Biochemist: The target is a penicillin-binding protein from Nautiliaceae, possibly just one domain of it: MKKIFLFSFFFFFIIGCGYKPSSVYQNKILGNKIKPIVEVDVKNPRETIFLKDALNDAIYTILNKNIDFENYDTIIKVNPNSSSLSILDYDENGYPYLYRSSVVLKVEIVDKNKKKYNYTVSGSYDFTISTNSVITDQTQLDAYKKASINALNKLFAKITKEGIEK

The starting design is a 79-residue minibinder: QSELPPYELELPDEYYALRPEPGETEEERDLLVLFYIARAAFDTTDDPEERREYYELLNRLVELIREAREERRRRERQQ

Predicted complex (target, then binder):
Amino acid sequence: MKKIFLFSFFFFFIIGCGYKPSSVYQNKILGNKIKPIVEVDVKNPRETIFLKDALNDAIYTILNKNIDFENYDTIIKVNPNSSSLSILDYDENGYPYLYRSSVVLKVEIVDKNKKKYNYTVSGSYDFTISTNSVITDQTQLDAYKKASINALNKLFAKITKEGIEK
Amino acid sequence: QSELPPYELELPDEYYALRPEPGETEEERDLLVLFYIARAAFDTTDDPEERREYYELLNRLVELIREAREERRRRERQQ
């Protein structure tokens, strides 16, 4: 047992030279403290509110990072580019039943070294409503938020991939 | 979703069962966050090329998670 243990220790020591902590991969671009900015869409002010909520939620719950407007490592600036609501299917009585909320976001990231990165990401969220019903504004805005979170998750996945491949 | 094209790429069941372990390090937790981000992207993308890219990313992240867990377990055996 001791000889096997010593050999395993030596093996880990050699491999450790190429090993990178996960914080190096993620923090390479994003750091730990983020300043979120969402540009106002004056034509769709309610969507701007939900996009702000989506970005804040994504930073806290998906990235597991902090928001800090004064002492930040990274700025994430989100510009809404487009949004739509599509009918995908109808119920047996001809009422719209299955919908897709879709968003396209343009995102600028400024890292701690003031280097700028630009991304365009899209996200969607499919949902149903009750049969023989009409979609409400609240349901549309909730779906917009979820589509925005999905787009932001794709942004974070792209950043993760870039951090690991380097 | 029934409208999505059939994909030949499927994640192993173990990728959906991956959970935090008691006594995990901060490094292991951070790797799991990245893994969940990549898994959600894999599950929600309609683009076959993106799906393949996320598949490869998930495989790489699982390797990193396994390495971090082995390092922790090795240290625990030396105490």

Where does it sit?

Structural biologist: Its second and third helices lie against a largely helical site. The target offers nonpolar surface at Ile62, Leu63, Phe156, Ala157 and Ile164, alongside Lys154, Lys158 and Lys161, while a binder loop reaches the target's Arg100. All the structures and outcomes here are computed predictions, not measurements.

Biochemist: Each trial builds on the best design so far. What does D30E do?

Structural biologist: The binder's Asp30, in helix 2, grazes the target's Ser23. With glutamate, the design is predicted to bind more tightly, and the change is kept. Glu30 hydrogen-bonds to the target's Asn27, perhaps thanks to its longer reach, although the binder also shifts position.

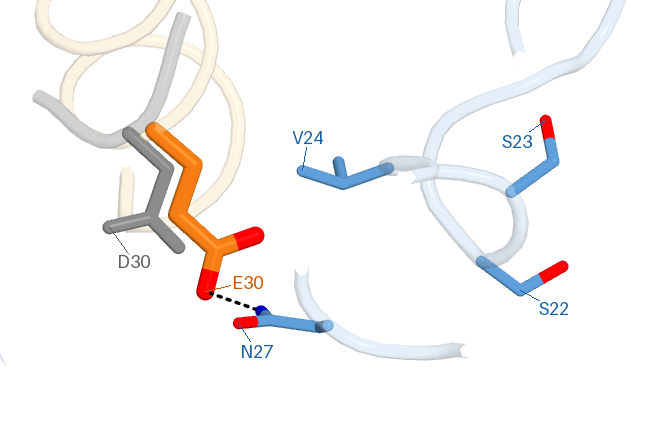
D30E near the target's Ser23 and Asn27, with the old side chain gray, the new one orange and target residues blue. Each close-up shows one of several predicted models, with close polar atoms joined by dashes; the text counts only contacts that most of the models share.

Biochemist: What about Y54L, in helix 3?

Structural biologist: The binder's Tyr54 rests against the target's Ala157. Leucine is disfavored by the calculation, so tyrosine stays. Leu54 hardly reaches that alanine, and although contacts form elsewhere, the binder's Glu53 leaves the target's Lys161. A broad ring probably covers this surface better than a shorter, branched chain.

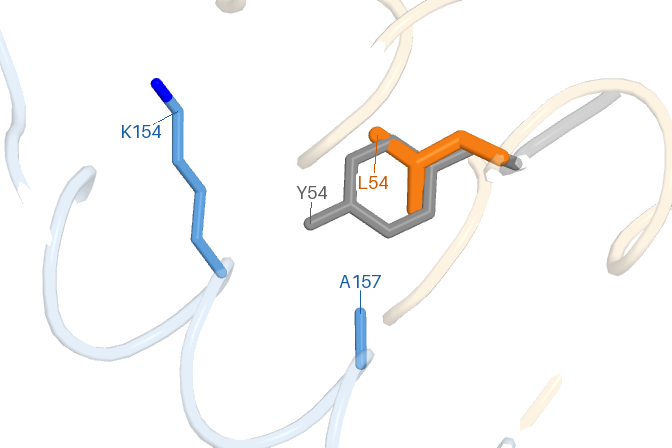
Y54L beside the target's Lys154 and Ala157.

Biochemist: And V33I/D46L together?

Structural biologist: The binder's Val33, in helix 2, lies against the target's Leu63, and its loop residue Asp46 now only skims the target's Arg100. The calculation favors the pair, and both carry forward. Ile33 brushes the target's Ile62, Leu63 and Asn64, while Leu46 settles against the arginine, whose hydrocarbon stem can accommodate a nonpolar neighbor. Either change could be responsible.

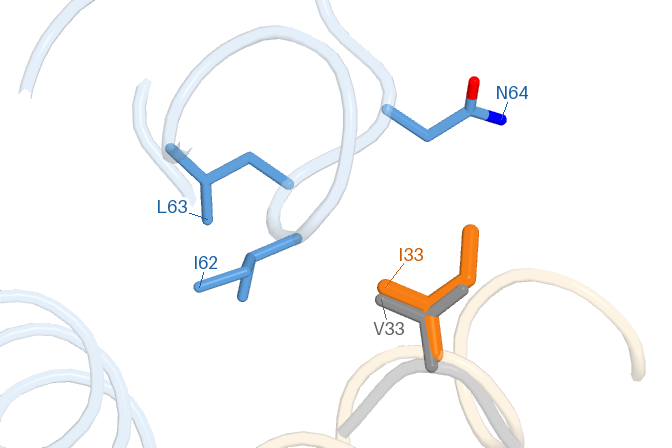
V33I beside the target's Ile62, Leu63 and Asn64.

Biochemist: How does E27V/L57E fare?

Structural biologist: In binder helix 2, Glu27 meets the target's Pro21 and Tyr25; in helix 3, Leu57 meets the target's Thr160 and Lys161. This variant is predicted to bind much more weakly and is dropped. No reliable bound arrangement emerges. Burying a charge at position 57 may be costly, but the two effects cannot be separated.

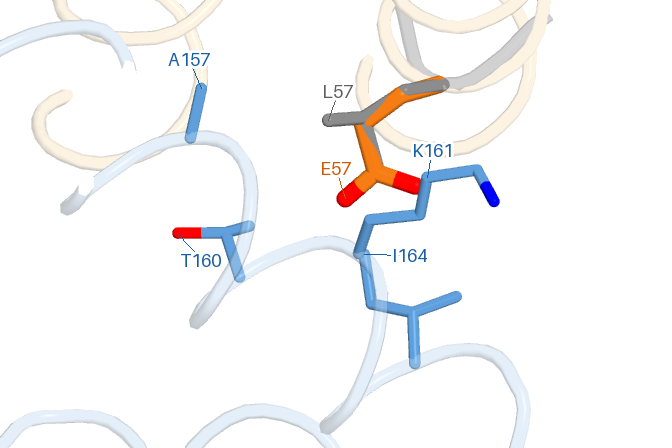
L57E overlaid on the earlier design's pose, near the target's Thr160 and Lys161.

Biochemist: What happens with E27M/E71I?

Structural biologist: The binder's Glu27 again starts against the target's Pro21 and Tyr25, while Glu71, in binder helix 3, has no lasting partner. Predicted binding is weaker, so neither change stays. Met27 lies against the target's Tyr19 instead, and Ile71 remains unengaged. These contacts don't reveal which change hurts.

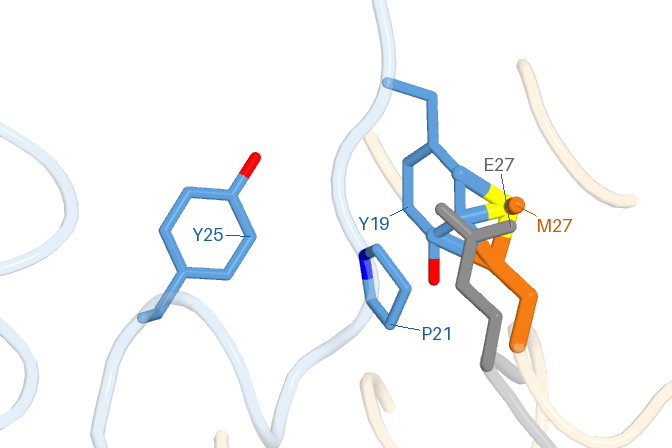
E27M with the target's Tyr19, Pro21 and Tyr25.

Biochemist: And R29V/L57F?

Structural biologist: The binder's Arg29, in helix 2, lightly touches the target's Asn64, and its Leu57 sits against the target's Thr160 and Lys161. The calculation strongly disfavors the pair, which is discarded. The binder cannot be placed with confidence. A rigid ring might crowd the target helix, though losing the arginine could also matter.

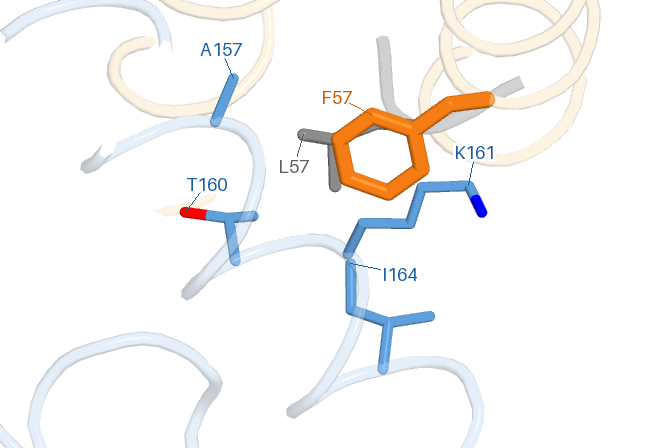
L57F among the target's Ala157, Thr160, Lys161 and Ile164.

Biochemist: What does A40D do?

Structural biologist: The binder's Ala40, in helix 2, just reaches the target's Asn153. Much weaker binding is predicted, so alanine stays. There is no dependable bound structure to inspect, but the space may be too tight for a larger group, especially a charged one that needs water around it.

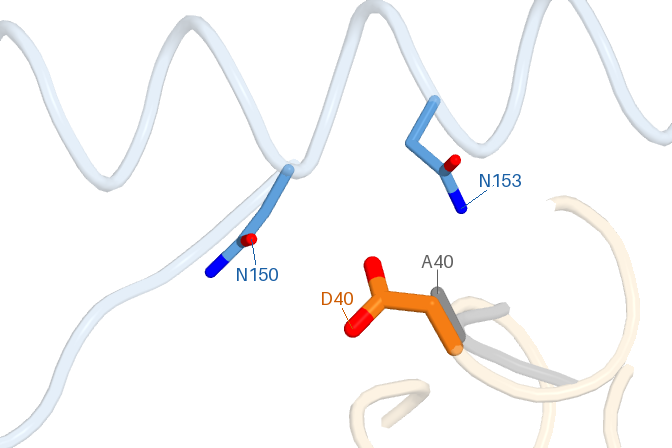
A40D overlaid on the earlier design's pose, near the target's Asn150 and Asn153.

Biochemist: And I37M, on the same helix?

Structural biologist: The binder's Ile37 nestles among the target's Ile62, Phe156 and Ala157, with a backbone hydrogen bond to the target's Asn153. Methionine is heavily disfavored by the calculation and is not kept. No convincing placement results, which suggests this patch needs isoleucine's shape as well as its nonpolar character.

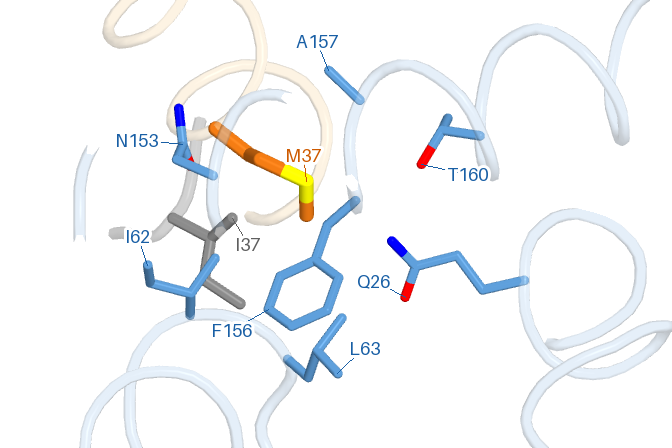
I37M among the target's Ile62, Asn153, Phe156 and Ala157.

Biochemist: What about L58T?

Structural biologist: The binder's Leu58, in helix 3, makes no consistent contact with the target. The variant is predicted to bind more tightly and becomes the best design so far. Thr58 has no regular partner on the target either, so the contacts don't explain the gain.

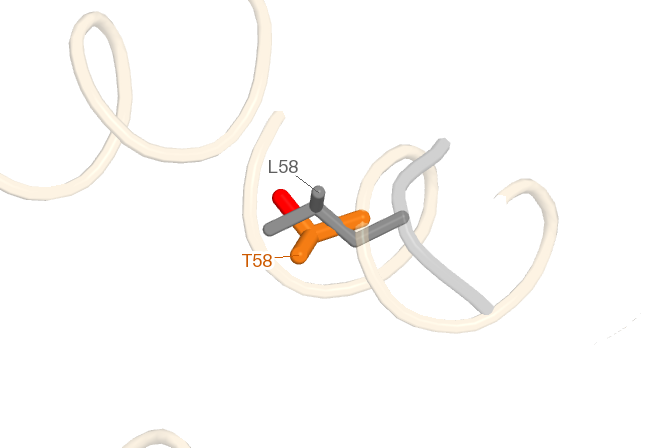
L58T, with no target residue close enough to draw.

Biochemist: How does I37L compare?

Structural biologist: The binder's Ile37 still sits against the target's Ile62, Phe156 and Ala157. With leucine, the design is predicted to bind far more weakly, so isoleucine remains. The bound arrangement becomes uncertain. Leucine is the same size but, like methionine, lacks a branch next to the backbone, which may be what fits here.

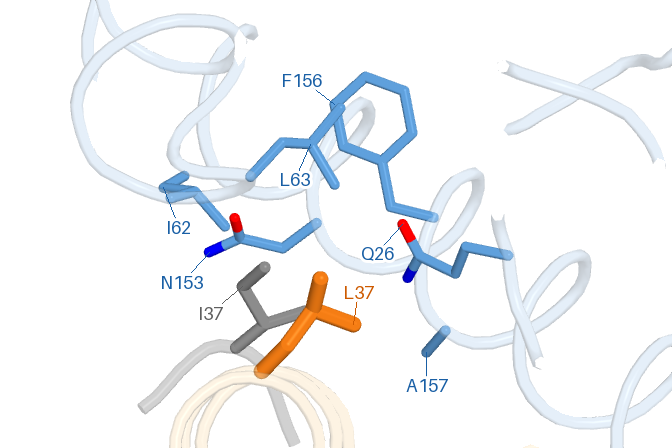
I37L with the target's Ile62, Phe156 and Ala157.

Biochemist: And R60Q?

Structural biologist: The binder's Arg60, in helix 3, grazes the target's Ile164. Predicted binding is about the same, and arginine is retained. Gln60 makes a similar glancing contact, while the binder's Leu34 loses its packing against the target's Gln26. The charge at position 60 seems to matter little.

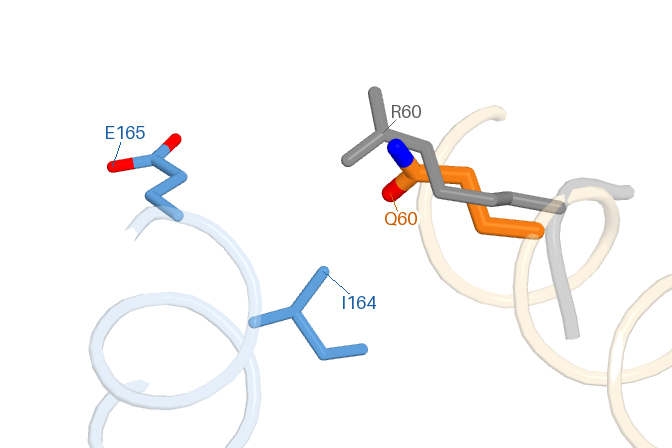
R60Q near the target's Ile164 and Glu165.

Biochemist: What comes of E53W/R60S?

Structural biologist: In binder helix 3, Glu53 leans on the target's Lys161, and Arg60 skims the target's Ile164. This pair is strongly disfavored by the calculation and set aside. Trp53 spreads over the target's Ala157, Lys158 and Lys161, while Ser60 has no stable partner. Some packing appears elsewhere, but the binder's Leu46 and Leu57 lose the target's Arg100 and Thr160, respectively. Trading an acid for bulk beside lysines may be the problem, though that change is not tested alone.

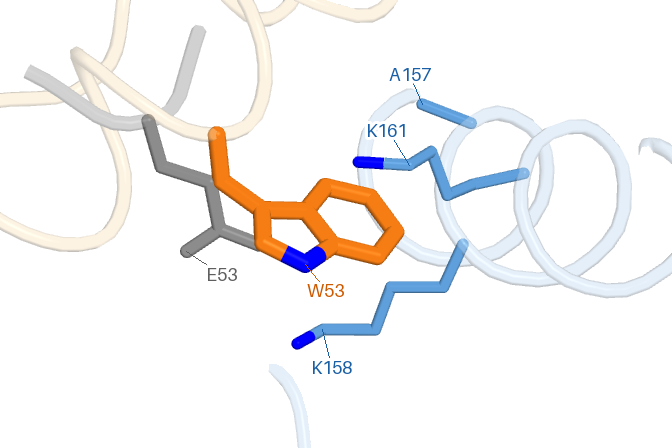
E53W beside the target's Ala157, Lys158 and Lys161.

Biochemist: What about A40Y?

Structural biologist: The binder's Ala40 has only its light contact with the target's Asn153. Tyrosine gives much weaker predicted binding and is dropped. Tyr40 presses against the target's Asn150 and Asn153, hydrogen-bonding to the former, but the binder's Glu53 loses the target's Lys161. As with aspartate, extra size may stop the helices from seating well, despite the new contacts.

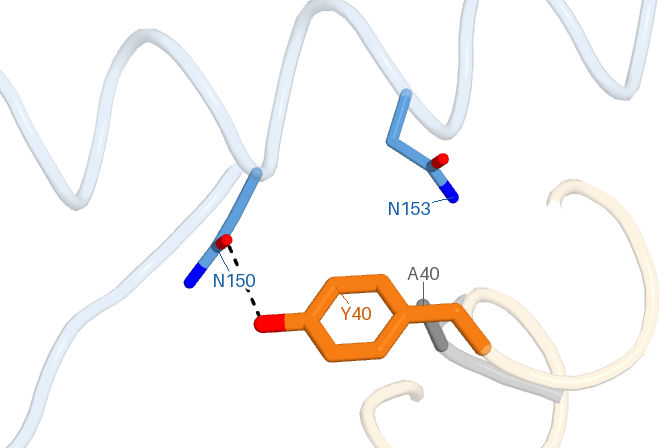
A40Y beside the target's Asn150 and Asn153.

Biochemist: And Y54F?

Structural biologist: The binder's Tyr54 lies on the target's Ala157. Phenylalanine is favored by the calculation and carried forward. Phe54 contacts the target's Lys154, Ala157 and Lys158. The binder's Glu50 also meets that Lys154 and forms a salt bridge with Lys158, while its Leu57 gains the target's Ala157. Removing the hydroxyl while keeping the ring plausibly allows a closer fit.

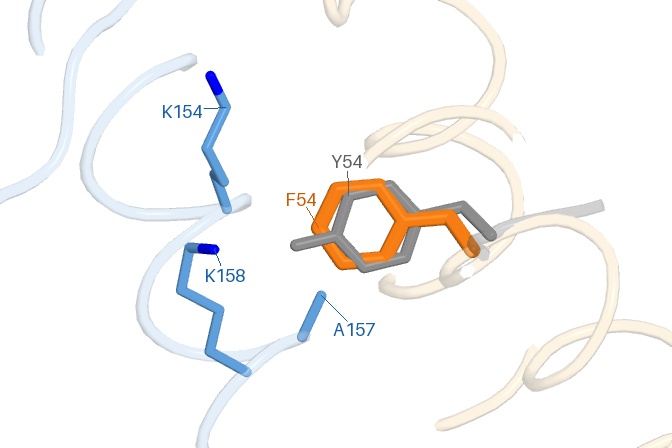
Y54F with the target's Lys154, Ala157 and Lys158.

Biochemist: What does E27D do?

Structural biologist: The binder's Glu27 now rests on the target's Tyr25. The calculation finds little difference, so glutamate stays. Asp27 has no persistent target contact, while the binder's Thr45 picks up the target's Lys154. The lost contact appears dispensable, or is offset.

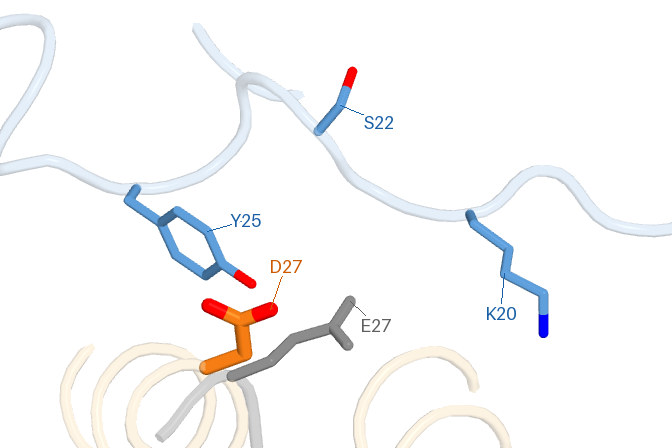
E27D near the target's Lys20, Ser22 and Tyr25.

Biochemist: Which design ranks best overall?

Structural biologist: The one carrying D30E/V33I/D46L/Y54F/L58T. Its interface is confidently modelled, and it is predicted to bind far more tightly than the start: QSELPPYELELPDEYYALRPEPGETEEERELLILFYIARAAFDTTLDPEERREFYELTNRLVELIREAREERRRRERQQ

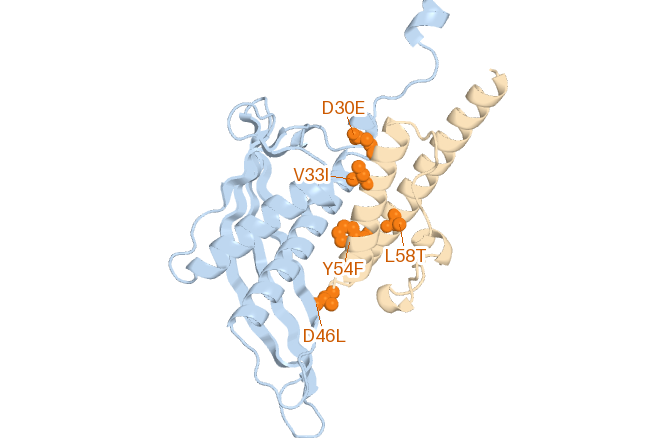
The final complex, with the target pale blue, the binder pale orange and side chains that differ from the start as orange spheres.

Biochemist: So what does this target want from a binder?

Structural biologist: The predictions favor a closely fitted nonpolar center: the binder's Ile37 against the target's Ile62, Phe156 and Ala157, its Leu34 beside the target's Tyr25, Gln26 and Thr160, and its Phe54 and Leu57 along the target's lysine-rich helix. The binder's Glu50 and Glu53 meet those lysines. Also favored on the binder are Glu30, now hydrogen-bonded to the target's Ser22, Ile33 with Leu46 as a pair, and Thr58 for unclear reasons.

Binder positions 27 and 60 tolerate the polar replacements tried singly. The predictions disfavor leucine or methionine at 37, enlarging Ala40, and losing the ring at 54. Charge or a ring at 57 and tryptophan at 53 also look risky, though that evidence comes only from paired changes.